# Designing a nanobody against a PilZ domain protein

The target is a PilZ domain protein from Planococcus.

Target sequence: MFYNRQEHYRYAFGHPQELLIRSNEPSGTSLHYGLLLDVSPRGGKFFLEKELEKIKEEIDVEFTLNHEKLHLKAILLWKESTTEGWMYGMEFHKDPVKEMLINNELKAYLEFE

Starting nanobody, numbered sequentially rather than by an antibody scheme: QVQLVESGGGSVQAGGSLRLSCAASGYTSSIHEMAWFRQAPGKGDERVAVIYRSIAIANYADSVKGRFTISQDNAKNTVYLQMNSLKPEDTALYYCASIPTGGGTNEYTNWGQGTQVTVSS

Folding the sequences together gives this model.
């Protein structure tokens, strides 16, 4: 099944993807390296050892999906403490071009399942 | 289809310990996430522990933090739930559930039948 319209499909990685996170704070820009566990055209879930300062703040994220490097703005929706850090849910800022790129790359993954 | 089979349940006195196992068999895509749920009579389901298998990171319900530990054996497609300092309120049917890697939803798609844990005072 392809990612499509009203479906809440996402791709869950067997090996997490490296995620670069930039958070723009009054004190300056913070750079963090995290692990992307799943992704959809609308957002994703990632793990980070460090707690980010604020939920509902805008961040910049970079990751590679099937050889395509993506740079998106996102908003942190929730966080959850874990034994070794924090799990985060994020929602990408609406960008039809970026949504289409993600969707197309995820179709390639699903074809090789 | 992935089949999940729980084992290790039984009866124990309050303060005791049990170790549950959840083994996956059948058609196996990798498992992305595995969780332990419990259901006590007349109550809804509670997710007591989850492990994100690719990174071996765990999370717990507040009701069991510090007493329960989820772990995994990557070579055997098995996760464990070590339950210490058991209380009568931990009495429940314990069952595991999984989310496979790849395309899908964030819903648990595979469910075990469960193993009974009974804690007497």
């Amino acid at each position: 099944m392809f990612y499509n319209r009203q479906e809440h499909y996402r791709y869950a990685f067997g090996h997490p993807q490296e995620l670069l996170i930039r958070s723009n704070e009054p004190s300056g820009t913070s750079l963090h390296y995290g692990l992307l566990l799943d992704v959809s055209p609308r957002g994703g879930k990632f793990f980070l050892e460090k707690e980010l300062e604020k939920i509902k703040e805008e961040i910049d994220v970079e990751f590679t999906l099937n050889h395509e490097k993506l740079h998106l703005k996102a908003i942190l929706l929730w966080k959850e403490s874990t034994t070794e850090g924090w799990m985060y849910g994020m929602e990408f800022h609406k960008d039809p071009v970026k949504e289409m790129l993600i969707n197309n790359e995820l179709k390639a993954y699903l074809e090789f399942e | 289809q992935v089949q999940l089979v729980e084992s290790g349940g039984g009866s124990v006195q309050a303060g005791g310990s049990l170790r549950l196992s959840c083994a996956a068999s059948g058609y196996t895509s990798s498992i992305h996430e595995m969780a332990w749920f419990r259901q006590a009579p007349g109550k809804g389901d509670e997710r007591v522990a989850v492990i994100y298998r690719s990174i071996a990171i765990a999370n717990y319900a507040d009701s069991v933090k510090g007493r329960f530990t989820i772990s995994q054996d990557n070579a055997k497609n098995t996760v464990y739930l070590q339950m210490n300092s058991l209380k009568p309120e931990d009495t429940a049917l314990y069952y595991c559930a999984s989310i496979p890697t790849g395309g899908g939803t964030n819903e648990y798609t595979n469910w075990g039948q469960g193993t009974q844990v009974t804690v007497s005072s």

Every structure here is computed, and every effect on binding is a judgement drawn from a modelled interface rather than a measurement.

## Step 1

What does N106Y do in the binder's CDR3?

It is predicted to be damaging. N106 only grazes target R10, D38 and K45, whereas tyrosine packs against them and hydrogen-bonds to K45. However, binder R47 loses its salt bridge to target E80, and binder T105 its backbone hydrogen bond to target R10. These losses may outweigh the gain. The starting design remains the incumbent, the best so far.

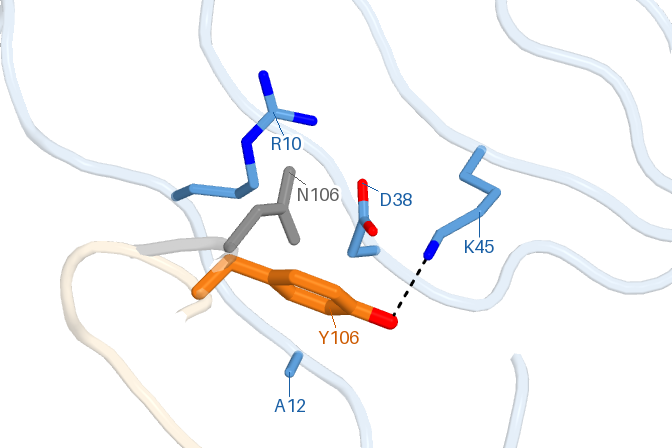
N106Y beside target R10, D38 and K45, with the old side chain gray, the new one orange and target residues blue. Throughout, dashed lines are the polar contacts of just the one model drawn; the description keeps to bonds found in a majority of the models.

## Step 2

How does I57R+G103I, spanning CDR2 and CDR3, fare?

The pair is predicted to be advantageous. Like the old isoleucine, R57 lies against target F47 and E84, but it adds salt bridges to E49 and E84 and a hydrogen bond to the T83 backbone. Where G103 made little contact, I103 packs against target Y9, Y11 and L110. Charge pairing and hydrophobic burial could each contribute, and both substitutions enter the incumbent.

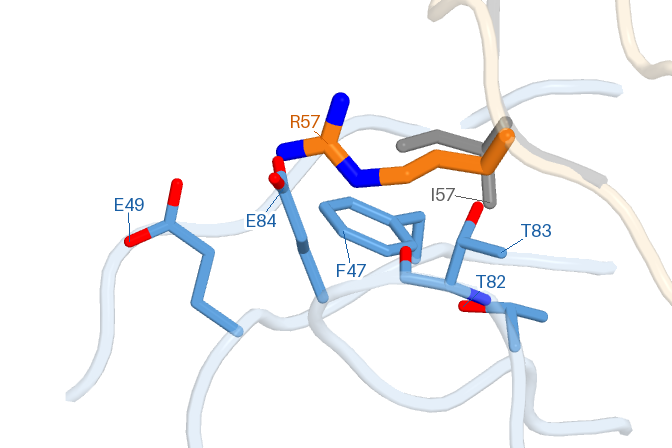
I57R among target F47, E49, T83 and E84.

## Step 3

What follows from R57I+T101P?

The combination is predicted to be severely damaging, and the incumbent stands. No reliable pose emerges, so the new contacts are unknown. Isoleucine cannot keep the salt bridges to target E49 and E84, while proline may distort CDR3 where T101 rested on target G14. Either could be responsible.

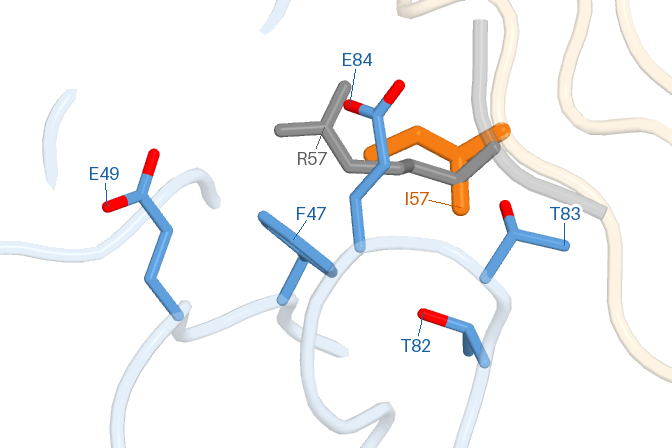
R57I with target F47, E49, T83 and E84.

## Step 4

How does the CDR2 substitution I55M compare with the incumbent?

It is predicted to be strongly damaging and is dropped. I55 sits against target L37 and F47, and methionine also reaches P16 and L35. Elsewhere, binder R57 loses its salt bridge to target E49, binder N59 its hydrogen bond to the target S81 backbone, and binder T105 its packing on target Y9. The longer side chain may nudge the binder out of position.

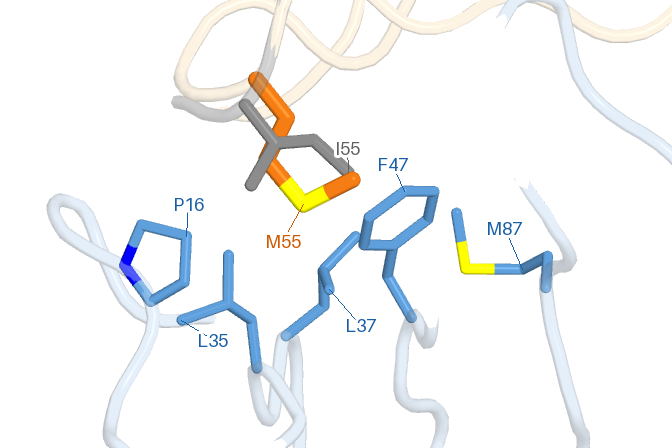
I55M near target P16, L35, L37 and F47.

## Step 5

What about I55L at the same site?

Leucine is predicted to be damaging, though less so than methionine. It keeps the contacts with target L37 and F47 and adds L35, but binder N59 again loses its bond to the target S81 backbone. Since leucine and isoleucine are the same size, the position of the branch probably matters. I55 stays.

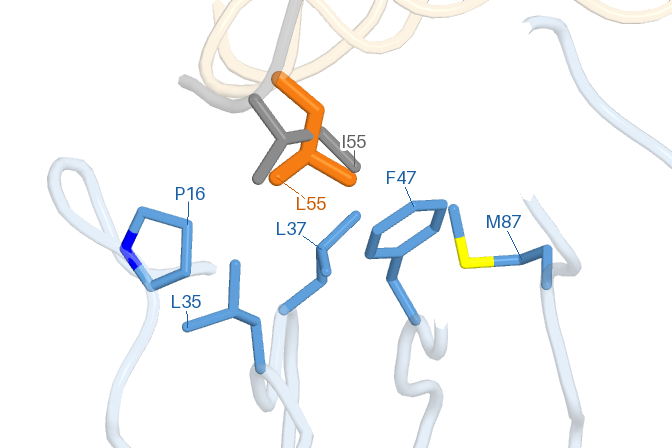
I55L near target P16, L35, L37 and F47.

## Step 6

What happens when I55F puts an aromatic ring there?

The effect is predicted to be severely damaging, and the variant is set aside. It cannot be placed on the target with confidence. A rigid ring may be too bulky for the space isoleucine fills beside target L37 and F47. Taken together, the substitutions here suggest that hydrophobicity is not enough without isoleucine's compact, beta-branched shape.

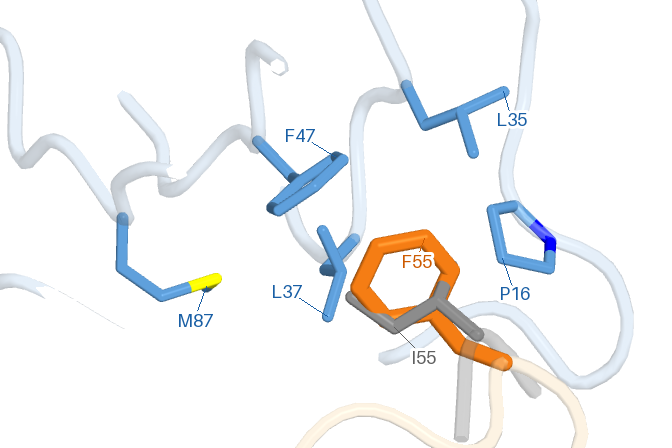
I55F near target P16, L35, L37 and F47.

## Step 7

Does A56H, next along CDR2, make a difference?

It is predicted to be tolerated, with no clear gain, so the incumbent keeps A56. Alanine and histidine alike only brush target T83, which suggests that this side chain contributes little. Binder T105 loses its packing on target Y9 without evident cost.

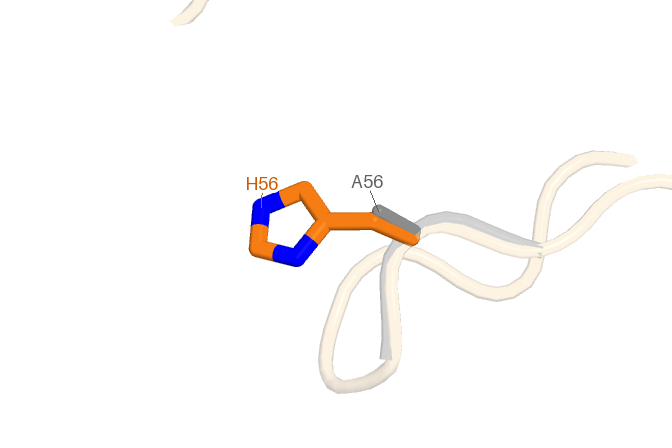
A56H, with no target residue close enough to be drawn.

## Step 8

What does N106Y do in a binder carrying I57R+G103I?

This time it is predicted to be advantageous, and it joins the incumbent. N106 packs against target R10, while tyrosine extends that packing to D38 and hydrogen-bonds to it. Binder N59 loses its bond to the target S81 backbone, but the losses of step 1 do not recur. The earlier substitutions may seat CDR3 differently, showing how a substitution's value can depend on its background.

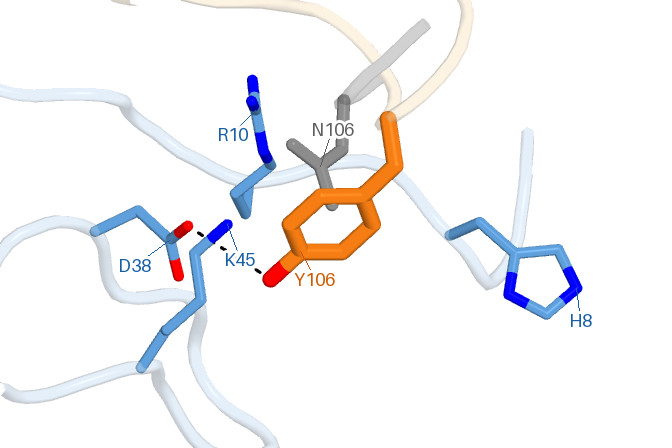
N106Y with target H8, R10, D38 and K45.

## Step 9

How does H32Y in CDR1 affect the design?

The change is predicted to be advantageous and is carried forward. H32 packs against target A12 and L37 and hydrogen-bonds to the F13 backbone. Tyrosine keeps that packing and reaches target D38, bonding there instead. Binder Y106 gives up D38, and binder Y52 leaves target L37. Meanwhile, binder G104 gains a backbone hydrogen bond to target R10, and binder T105 meets target H8. Position 32 may be the better place from which to engage D38.

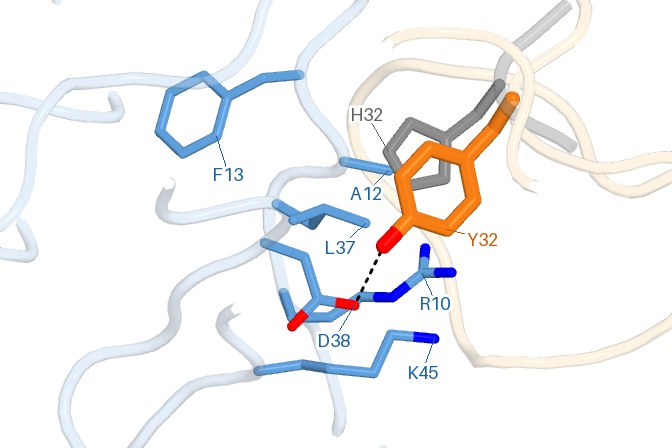
H32Y among target A12, F13, L37 and D38.

## Step 10

What comes of A56G+T101V, in CDR2 and CDR3?

Together they are predicted to be damaging, and neither is kept. Position 56 stays marginal to target T83. Valine packs against target F13 and G14, which T101 only skimmed, but binder G104 loses a backbone hydrogen bond to target R10. The added packing may come at the expense of the loop's alignment, though the glycine could also contribute.

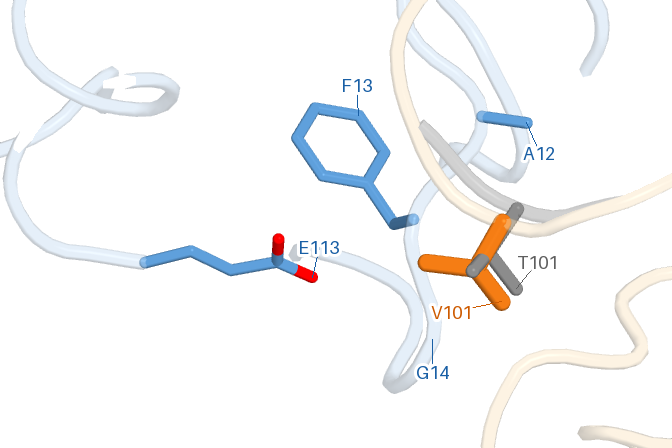
T101V beside target A12, F13 and G14.

## Step 11

And what of A56G+A58I, both in CDR2?

This pair is predicted to be tolerated, roughly matching the incumbent without replacing it. G56, like alanine, scarcely meets target T83. I58 retains alanine's hydrogen bonds to T83, probably because they use the binder's backbone. The hydrogen bond to target E80 passes from binder N59 to Y52, and packing gains and losses elsewhere appear to balance.

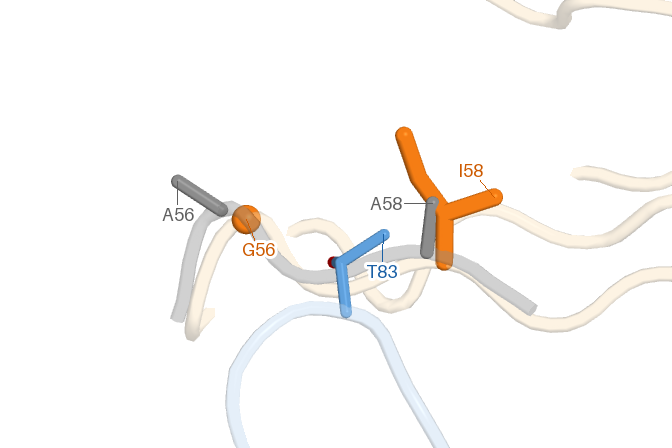
A56G+A58I beside target T83.

## Step 12

How does CDR3 respond to G104P+T105I?

The result is predicted to be severely damaging, with no dependable pose. In the incumbent, which stays, G104 and T105 hydrogen-bond to target R10 through their backbones, and T105 rests on target H8. Proline lacks a backbone NH and restricts the loop's shape, making it a plausible cause, but its effect cannot be separated from that of T105I.

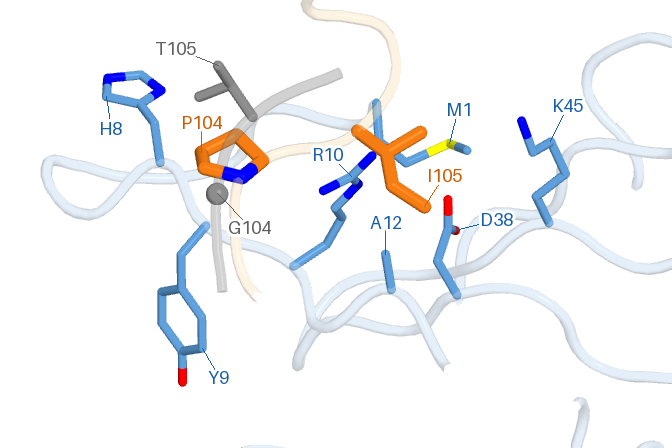
G104P+T105I laid onto the earlier design's pose, near target H8, Y9, R10 and A12.

## Step 13

What does enlarging the CDR3 ring with Y106W do?

Tryptophan is predicted to be damaging, so Y106 remains. The tyrosine now only grazes target R10 and K45, whereas tryptophan packs against R10 and hydrogen-bonds to D38. Yet binder G104 loses a backbone bond to target R10, and binder T105 leaves target H8. The larger ring seems to gain its contacts by disturbing its neighbours.

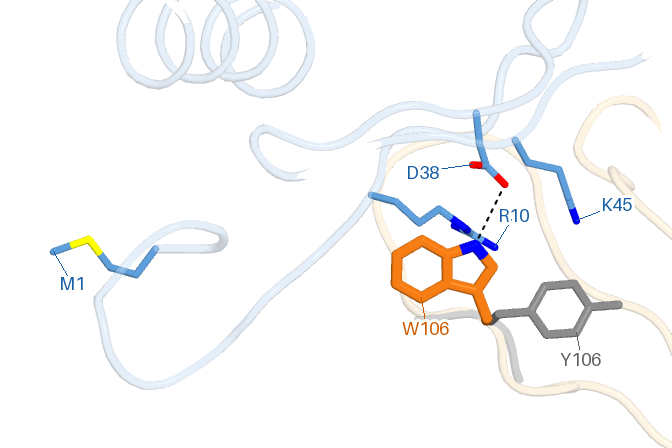
Y106W with target R10, D38 and K45.

## Step 14

What happens when G102R+G104I replaces two CDR3 glycines?

The pair is predicted to be highly damaging and is discarded. R102 packs against target Y11, L110 and E113 and forms a salt bridge with E113, while I104 hardly reaches target H8 and R10. The glycines' backbone hydrogen bonds to target A12 and R10 disappear, and binder I103 loses its hold on target Y11 and L110. A new salt bridge apparently cannot repay the loss of close backbone pairing.

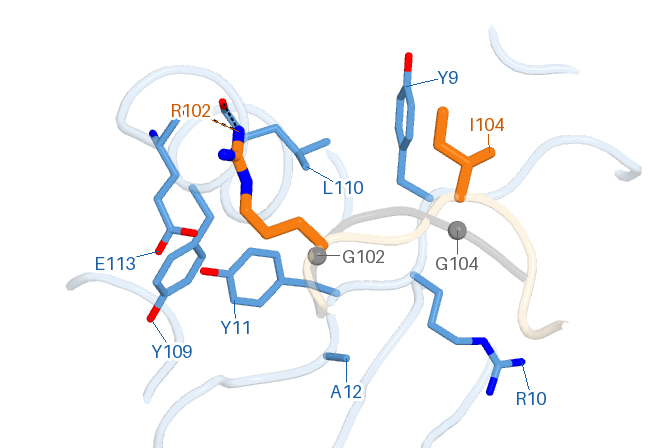
G102R+G104I among target R10, Y11, A12, L110 and E113.

## Step 15

Where does Y32I+G102S, in CDR1 and CDR3, lead?

It is predicted to be severely damaging, leaving the incumbent unchanged. With no trustworthy pose, only the old contacts offer clues. Isoleucine cannot reproduce the hydrogen bond from Y32 to target D38, and even a small side chain at position 102 might hinder backbone pairing with target A12.

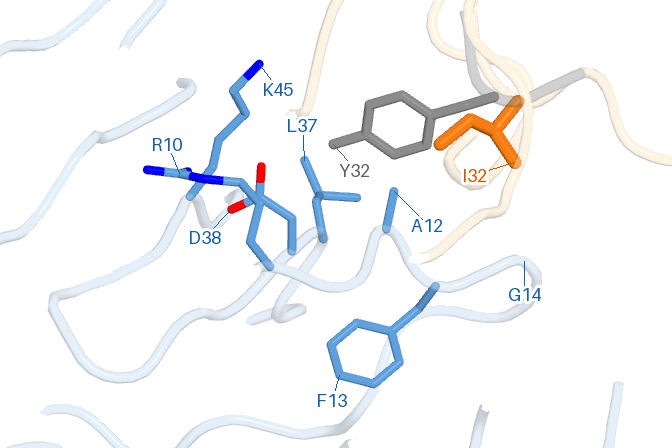
Y32I with target A12, F13, L37 and D38.

## Step 16

What is the effect of I103S alone in CDR3?

Serine is predicted to be strongly damaging, so I103 is retained. Isoleucine's packing against target Y9, Y11 and L110 gives way to faint contact with R10, Y11 and A12. Binder G104 and T105 also lose backbone hydrogen bonds to target R10, and gains elsewhere do not compensate. This single substitution suggests that hydrophobic bulk at position 103 anchors the surrounding loop.

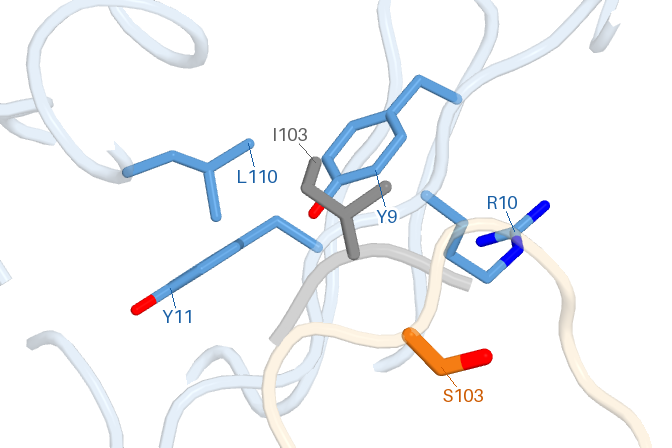
I103S among target Y9, R10, Y11 and L110.

## Step 17

How does Y32F+I99L, in CDR1 and CDR3, compare?

These substitutions are predicted to be damaging and are not adopted. Phenylalanine keeps tyrosine's packing on target A12 and L37 but loses the contact and hydrogen bond with D38, which binder Y106 takes over. Position 99 barely reaches target R10 before or after. The missing hydroxyl is the likelier cause, although it is not tested alone.

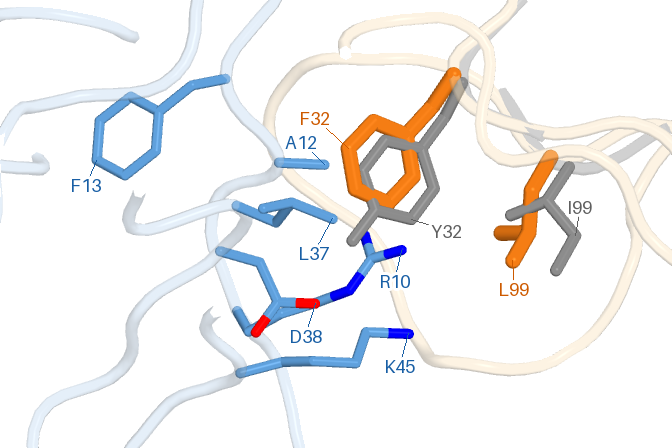
Y32F+I99L with target R10, A12, L37 and D38.

## Step 18

What does R57I+Y106P do across CDR2 and CDR3?

The combination is predicted to be damaging, and the incumbent holds. I57 packs against target F47, T82 and E84 but lacks arginine's salt bridges to E49 and E84 and its bond to the T83 backbone. P106 rests on target R10, which tyrosine only brushed, and binder N59 regains its bond to the target S81 backbone. Lost charge pairing is a reasonable explanation, though proline may also strain CDR3.

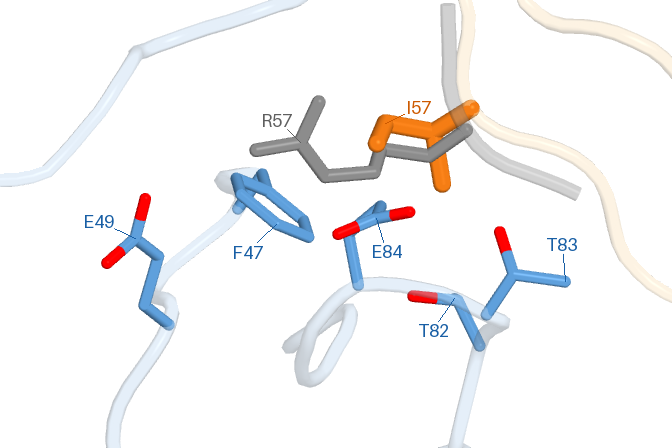
R57I among target F47, E49, T82 and E84.

## What this target wants from a binder

The best design overall carries H32Y+I57R+G103I+N106Y. Its interface is modelled with confidence and is predicted to be far better than that of the starting nanobody.

Final sequence: QVQLVESGGGSVQAGGSLRLSCAASGYTSSIYEMAWFRQAPGKGDERVAVIYRSIARANYADSVKGRFTISQDNAKNTVYLQMNSLKPEDTALYYCASIPTGIGTYEYTNWGQGTQVTVSS

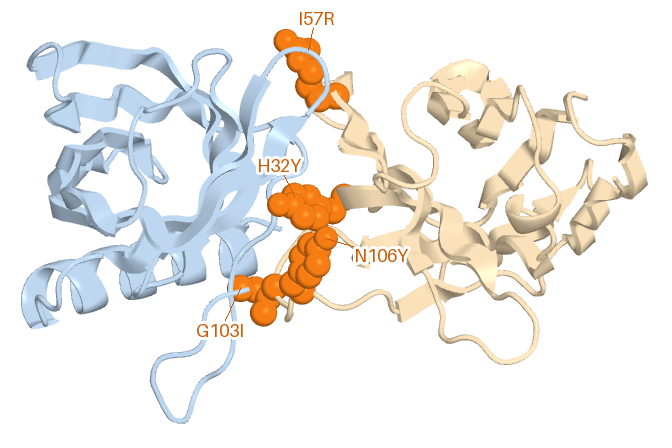
The whole final complex, with the target pale blue, the binder pale orange and side chains that differ from the start as orange spheres.

In CDR3, the predictions favor a hydrophobic I103 against target Y9, Y11 and L110, flanked by glycines whose backbones pair with target A12 and R10. Tyrosine at binder position 106 helps after I57R+G103I, though it ends with little direct contact. In CDR1, they favor Y32, with its ring on target A12 and L37 and its hydroxyl available to D38.

In CDR2, they favor isoleucine at position 55 against target L35, L37 and F47. Arginine at position 57 appears to suit the target's acidic E49 and E84, although it is never changed alone. Salt bridges from binder E33 to target K45 and from binder R47 to target E80 are present but untested, while binder positions 56 and 58 allow some variation.

The predictions argue against reshaping binder I55, making position 103 small and polar, enlarging Y106, or using combinations that replace G102 or G104 or remove the Y32 hydroxyl. Above all, they disfavor extra local contact that costs CDR3 its backbone hydrogen bonds to the target.